# A minibinder against an alphaproteobacterial SCP2 domain

This site on an SCP2 domain-containing protein from Alphaproteobacteria poses a mixed chemical problem. Aromatic and aliphatic side chains lie beside acids, lysines and exposed backbone, so a binder must cover a greasy surface while accommodating its polar neighbors. The 89-residue minibinder considered here does so mainly with its second and third helices.

Target sequence: MTLRSLADLVNDDVALVRRGRYLSTSFIVGIGKDDWLVTVENGKIADVKTPPPLMASSAFAIRASKSVWDALWKPFPAPGYHDIFAMTKSGEMTIDGDLYPMMANLQYLKDILAAPRGNS

Starting binder: GKSKKEQLKEVLENKYKEIREMFSDVPKDTFDTLFDVMLLLVDQYDVESEEGLEKIKLLKEAAGKQFGEDGKEIAKELLKVRDEFVKEN

Here is the predicted structure of the unmutated complex.
Amino acid sequence: MTLRSLADLVNDDVALVRRGRYLSTSFIVGIGKDDWLVTVENGKIADVKTPPPLMASSAFAIRASKSVWDALWKPFPAPGYHDIFAMTKSGEMTIDGDLYPMMANLQYLKDILAAPRGNS
Amino acid sequence: GKSKKEQLKEVLENKYKEIREMFSDVPKDTFDTLFDVMLLLVDQYDVESEEGLEKIKLLKEAAGKQFGEDGKEIAKELLKVRDEFVKEN
Repeated sequence: MTLRSLADLVNDDVALVRRGRYLSTSFIVGIGKDDWLVTVENGKIADVKTPPPLMASSAFAIRASKSVWDALWKPFPAPGYHDIFAMTKSGEMTIDGDLYPMMANLQYLKDILAAPRGNS
Repeated sequence: GKSKKEQLKEVLENKYKEIREMFSDVPKDTFDTLFDVMLLLVDQYDVESEEGLEKIKLLKEAAGKQFGEDGKEIAKELLKVRDEFVKEN
């Protein structure tokens, strides 16, 4: 499972885009050793790149092993793997950087990062 | 020993049940999200510094905007635990 389809999965969901309409940011999703740069503009996924362009900046980074992301993306994730914040609590996922965009958009962030689950 | 952030996280975990019961009408997912985010903020910021406190205080406003008064009150209770911890240590 990869983030290549993220824009298609998110941008056609009108309610999801509306939920994030005040968020414009870029952030890193680290899947094992592979970094993905995700850019959000007013709740739409504007771009997804891997590797991130040289000199690219991001507000924050969310990182975990590939197996942890795979567990989140199962159709019916096990308890503790259903939610990114459960995984930061267990230490299997890390989030660092400027955490304010995350704090202001908790459910939106959870929903977009869980979107690959619906199309696996 | 344990670092101050580890001690505060332990205090928060020990109070989980008490605080959860105060908000039993709030969906568990909403409560757990805010609780787990508070643990993340304690881990990321120096809870005794003015800068760290200002970052953690933002949770109250953010929770209120996203989850309404219930979210704001949950964040307020979590911040009280941090405040009492710092006062006593």

All structures and binding effects described here are computed estimates, and none has been tested by experiment. A script chooses the replacements, and each mutant is built on and compared with the incumbent, the best design up to that point. Residues cited with numbers up to 67 belong to the binder, and those from 83 upward to the target.

## The polar positions of helix 2

The Gln44 to Lys mutant is predicted to outperform the incumbent, here the starting design. Gln44, on helix 2, hydrogen-bonds to the backbone of the target's Ile95 and rests against Leu99. Lysine keeps the Leu99 contact and forms a salt bridge with Asp96, which plausibly accounts for the gain. Lys44 is carried forward.

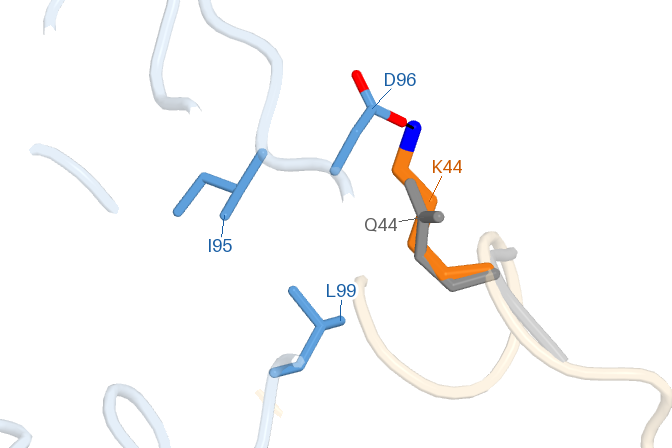
Gln44 to Lys, with the old side chain in gray, the new one in orange and the target's Ile95, Asp96 and Leu99 in blue. The close-ups each come from a single predicted structure, whose polar contacts are dashed; the text counts only contacts that most of the models share.

With Asp25 to Lys and Asp36 to Asn together, predicted affinity rises above the incumbent's. Position 25, in a loop, has no persistent target contact either way. Asp36 forms a salt bridge with the target's Lys89 but also lies near the like-charged Asp83. Asparagine gives up both interactions, still packs against Phe85 and Lys89, and hydrogen-bonds to the Phe85 backbone. Relief of repulsion may help, though neither replacement can be credited alone. Both are kept.

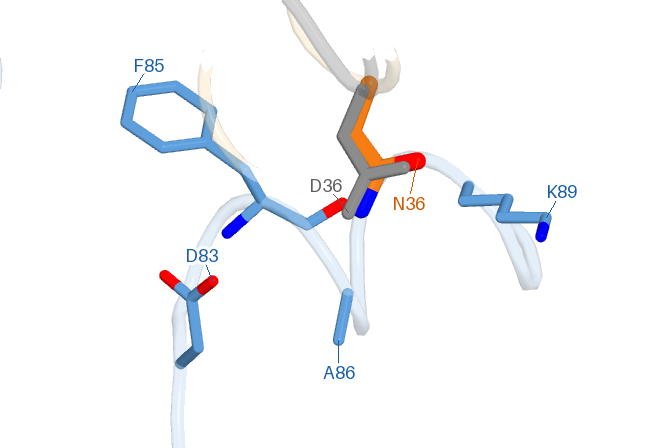
Asp36 to Asn, with the target's Asp83, Phe85, Ala86 and Lys89.

## The hydrophobic face of helix 2

Leu40 to Ile makes for a much worse binder in the prediction. Leucine lies against the target's Ile95 and Met102, whereas isoleucine meets Phe85 and Thr88 instead. The two are equal in size, so shape is the likely issue: branching nearer the backbone seems to cost the reach that leucine has.

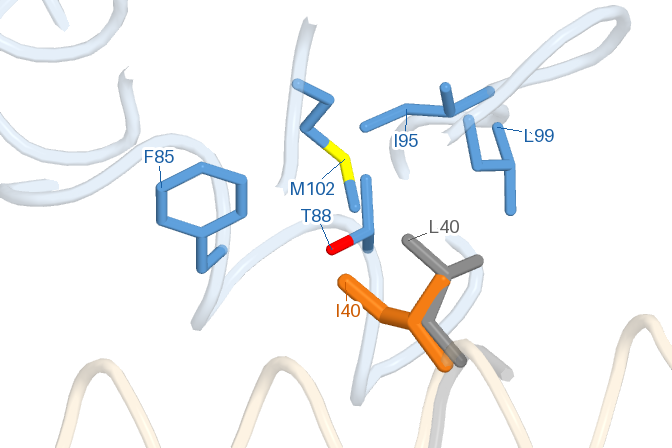
Leu40 to Ile, with the target's Phe85, Thr88, Ile95, Leu99 and Met102.

The Val37 to Ile mutant is expected to bind far more loosely than the incumbent. Both side chains touch the target's Phe85 and Leu106, but the surroundings change. Binder Leu40 picks up Leu99, Thr33 loses Leu106, and Asp29 moves away from both Asp83 and its salt-bridge partner Lys110. One extra carbon may be enough to shift how the helix sits.

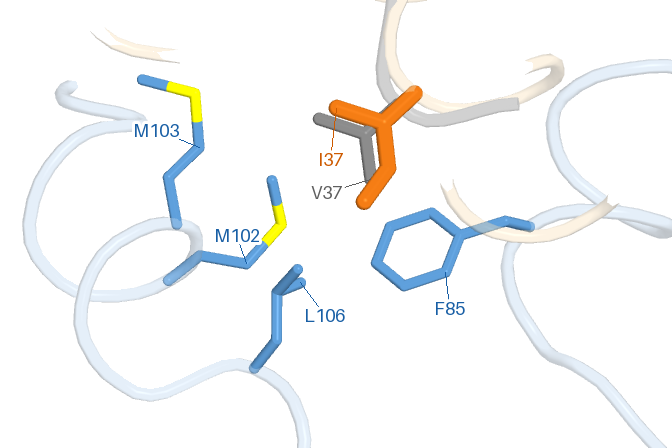
Val37 to Ile, with the target's Phe85, Met102, Met103 and Leu106.

According to the prediction, Val37 to Leu also binds far worse than the incumbent. Leucine adds the target's Met103 to valine's partners, and several contacts appear elsewhere. However, binder Asp29 again loses Lys110, and Leu40 loses Met102. Two differently branched residues fare similarly, suggesting that this spot has little room for more than valine.

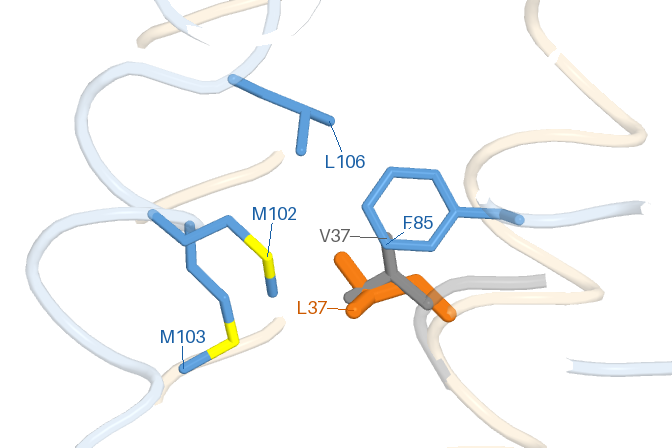
Val37 to Leu, with the target's Phe85, Met102, Met103 and Leu106.

## The central hydrophobic patch and adjoining backbone

Gln66 to Glu, on helix 3, is computed to be unfavorable for binding. Glutamine hydrogen-bonds to the target backbone at Met103, Ala104 and Leu106. Glutamate retains the Leu106 bond and adds bonds to Gln107, but loses the other two, while binder Leu58 slips off Met103. A carboxylate cannot donate hydrogen bonds to backbone carbonyls as an amide can, which probably explains the decline.

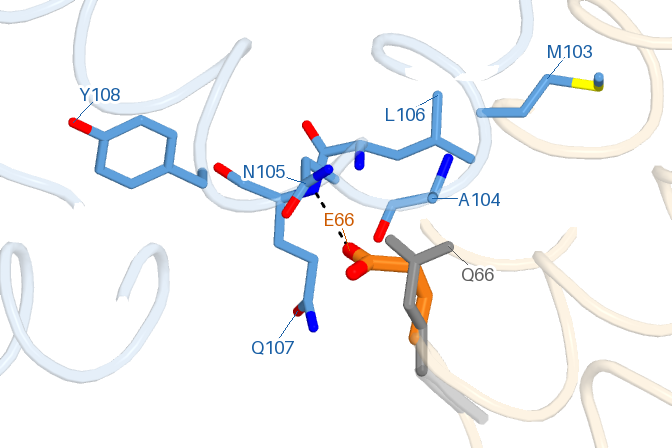
Gln66 to Glu, with the target's Met103, Ala104, Asn105, Leu106, Gln107 and Tyr108.

Back on helix 2, the Leu40 to Phe mutant underperforms the incumbent in predicted binding. The ring keeps the target's Ile95 and reaches Thr88 and Leu99, but misses Met102. Isoleucine loses Met102 too, along with Ile95, and suffers more. Leucine's fit against both therefore seems to matter more than bulk.

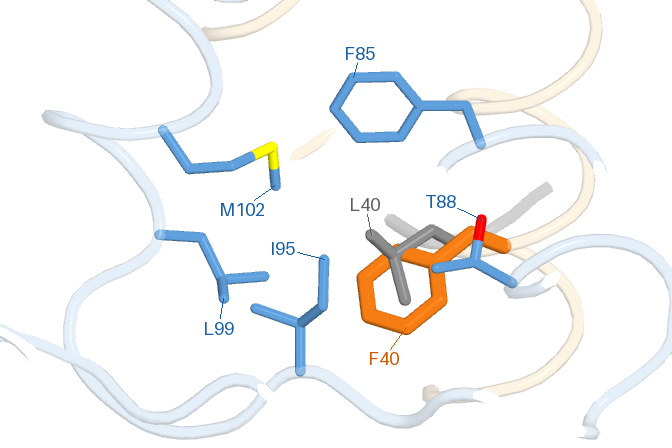
Leu40 to Phe, with the target's Phe85, Thr88, Ile95, Leu99 and Met102.

With Leu59 to Ile, modeled affinity sinks below the incumbent's. From helix 3, leucine packs against the target's Met103, which isoleucine only grazes. As at position 40, moving the branch toward the backbone appears to pull the side chain away from its partner.

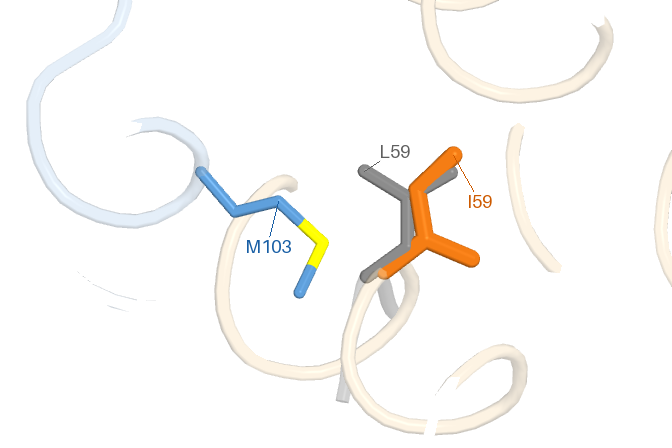
Leu59 to Ile, with the target's Met103.

Leu58 to Trp makes for an essentially unchanged binder in the prediction. Leucine, on helix 3, contacts the target's Tyr100 and Met103, and the indole extends to Ala104 as well. Binder Lys55 gains Tyr100 and Phe67 gains Leu106, while Lys44 loses Leu99 and Ala62 loses Met103. These changes may cancel, and the incumbent keeps Leu58.

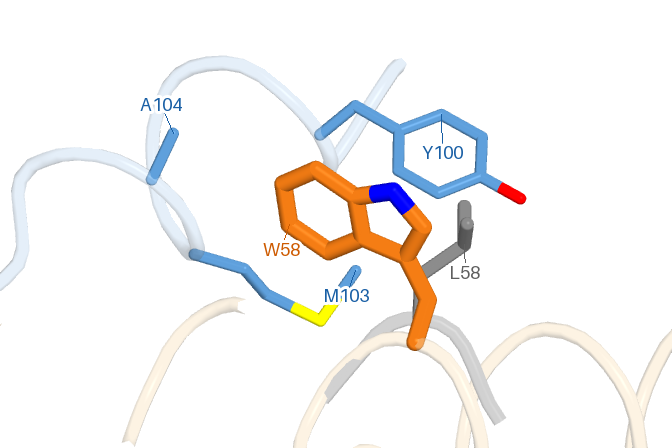
Leu58 to Trp, with the target's Tyr100, Met103 and Ala104.

## The surfaces around the target's Phe85 and Met103

The Thr33 to Glu mutant is predicted to bind far more loosely than the incumbent. Threonine, on helix 2, packs against the target's Phe85 and Leu106 while hydrogen-bonding to Lys110. Glutamate forms a salt bridge with Lys110 but abandons both hydrophobic partners. Binder Asp29 loses its own bridge to that lysine, and Leu40 shifts off Met102. The new ion pair thus seems merely to replace an old one, at the expense of packing.

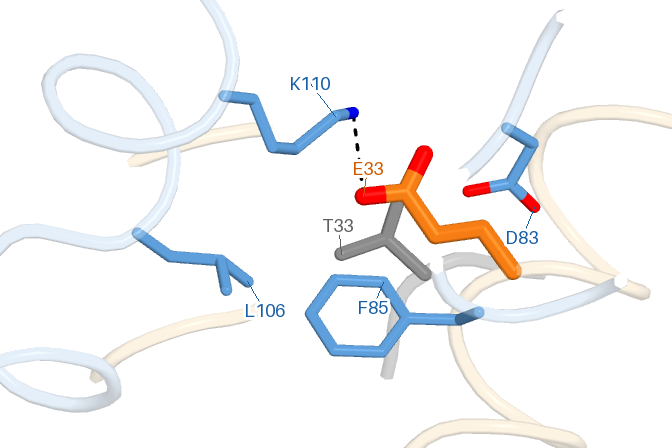
Thr33 to Glu, with the target's Asp83, Phe85, Leu106 and Lys110.

By the prediction, Leu58 to Phe binds better than the incumbent. The ring adds the target's Ala104 to leucine's contacts with Tyr100 and Met103. Binder Lys55 gains Tyr100 and Met103, and Phe67 gains Leu106, although Lys44 and Tyr45 leave Leu99 and Ala62 leaves Met103. Tryptophan reaches the same three residues without benefit, so the contacts do not fully explain the difference; the smaller ring may simply fit better. Phe58 joins the incumbent.

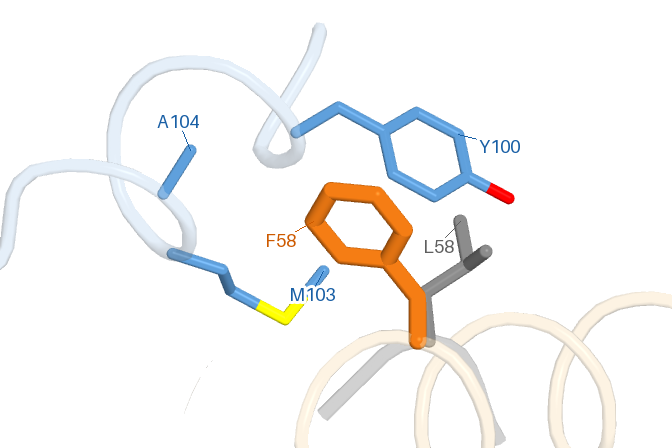
Leu58 to Phe, with the target's Tyr100, Met103 and Ala104.

Leu41 to Phe, on helix 2, is computed to be strongly unfavorable for binding. Leucine touches the target's Met103, and phenylalanine touches Leu99 too. Binder Leu40 and Gln66 also gain contacts, and only Lys55 loses one, with Met103. That hardly explains so large a drop, though crowding around Met103 is a possibility.

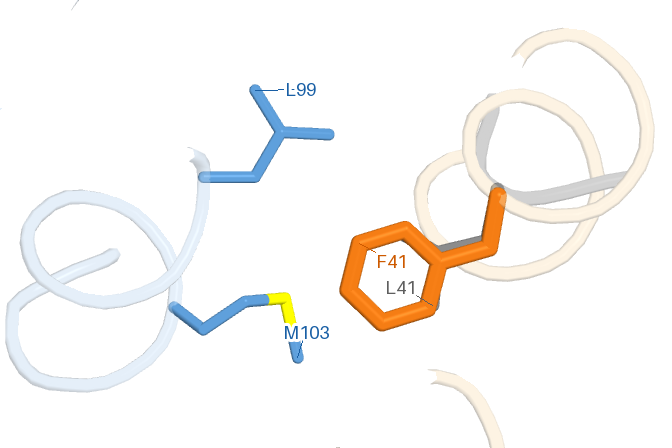
Leu41 to Phe, with the target's Leu99 and Met103.

## The neighborhoods of the target's Tyr100 and Asp83

Predicted binding of the Lys55 to Arg mutant parallels the incumbent's. Both side chains extend from helix 3 to lie against the target's Tyr100 and Met103, and arginine adds a hydrogen bond to Tyr100. That bond may be worth little in competition with water. Lys55 stays.

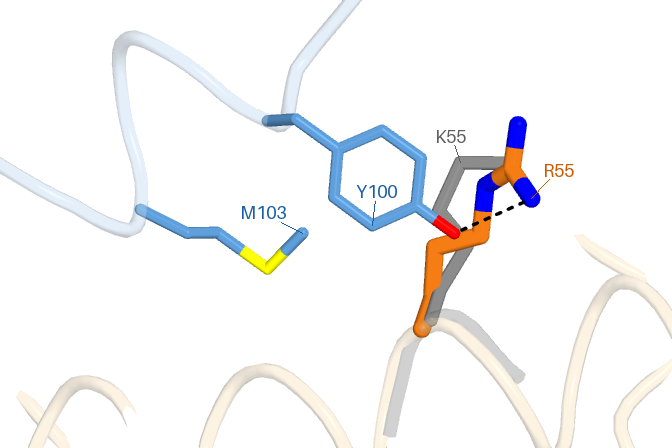
Lys55 to Arg, with the target's Tyr100 and Met103.

With Asn36 to Asp and Phe58 to Met together, expected affinity falls far below the incumbent's. Asparagine here simply packs against the target's Phe85 and Lys89; aspartate restores both the Lys89 salt bridge and the like-charge approach to Asp83. Methionine keeps only Tyr100 of the ring's three partners, and binder Lys55 loses Tyr100 and Met103. Repulsion and thinner packing could each contribute, but their shares cannot be separated.

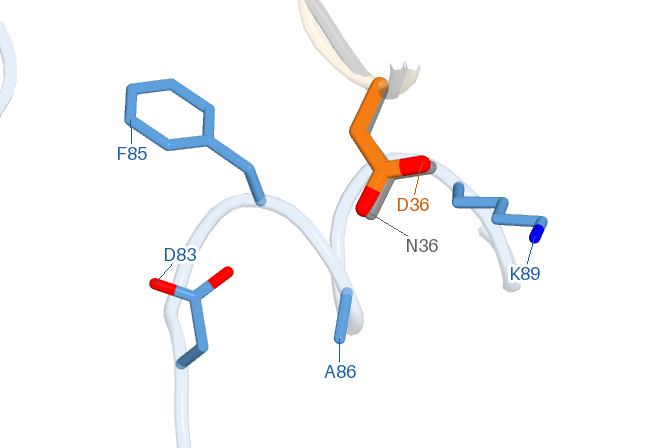
Asn36 to Asp, with the target's Asp83, Phe85, Ala86 and Lys89.

Lys55 to Glu makes for about the same binder in the prediction. Glutamate preserves the packing against the target's Tyr100 and Met103, suggesting that the side chain's carbon stem matters more here than its charge. Binder Lys44 meanwhile trades Asp96 and the Ile95 backbone for Leu99 and the Gly97 backbone, so its salt bridge appears replaceable. The incumbent stands.

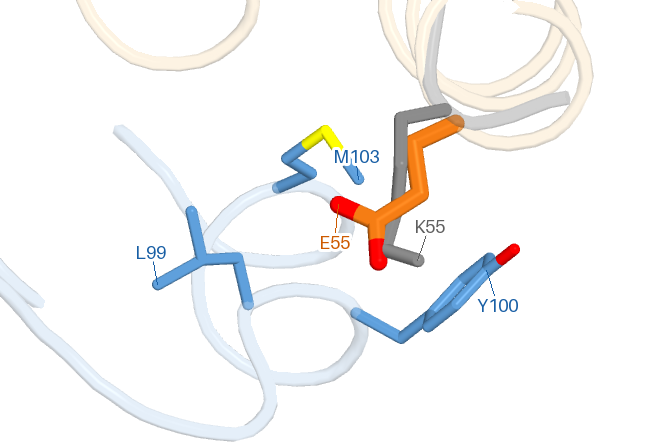
Lys55 to Glu, with the target's Leu99, Tyr100 and Met103.

The Phe58 to Glu mutant is modeled as binding more loosely than the incumbent. Where the ring covers the target's Tyr100, Met103 and Ala104, glutamate only brushes the first two. Binder Ala62 regains Met103, but Lys55 loses both its partners. A carboxylate is probably a poor substitute on this largely nonpolar surface.

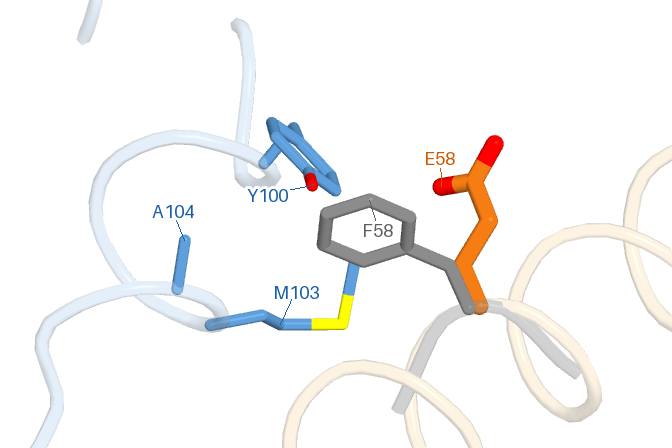
Phe58 to Glu, with the target's Tyr100, Met103 and Ala104.

## What the target asks of a binder

The best design overall carries Asp25 to Lys, Asp36 to Asn, Gln44 to Lys and Leu58 to Phe. It is predicted to bind far better than the starting design, and its interface is modeled with confidence.

Final binder: GKSKKEQLKEVLENKYKEIREMFSKVPKDTFDTLFNVMLLLVDKYDVESEEGLEKIKFLKEAAGKQFGEDGKEIAKELLKVRDEFVKEN

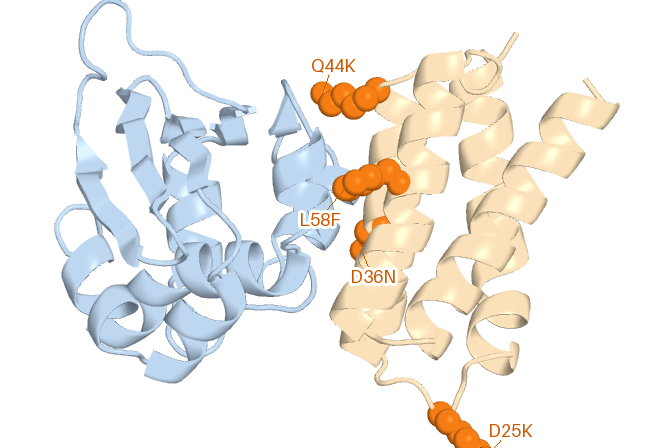
The final complex, with the target in pale blue, the binder in pale orange and the side chains that differ from the start as orange spheres.

The predictions favor closely fitted aliphatic side chains at the center: binder Val37 against the target's Phe85 and Leu106, Leu40 against Ile95 and Met102, and Leu41 and Leu59 against Met103. Among the residues tried at position 58, phenylalanine best suits the Tyr100, Met103 and Ala104 surface.

Around that core, they favor a compact threonine at 33 that both packs and hydrogen-bonds, an amide at 66 facing the target backbone, and lysine at 44 near Asp96. Neutral Asn36 near the target's Asp83 is also favored, though it is only ever assessed alongside another replacement. Position 55 tolerates long side chains of either charge.

The predictions argue against extra bulk at 37, 40 and 41, isoleucine in place of leucine at 40 and 59, and glutamate at 33, 58 and 66. A new contact or salt bridge appears to be worth little here if it disturbs the fit of the hydrophobic core.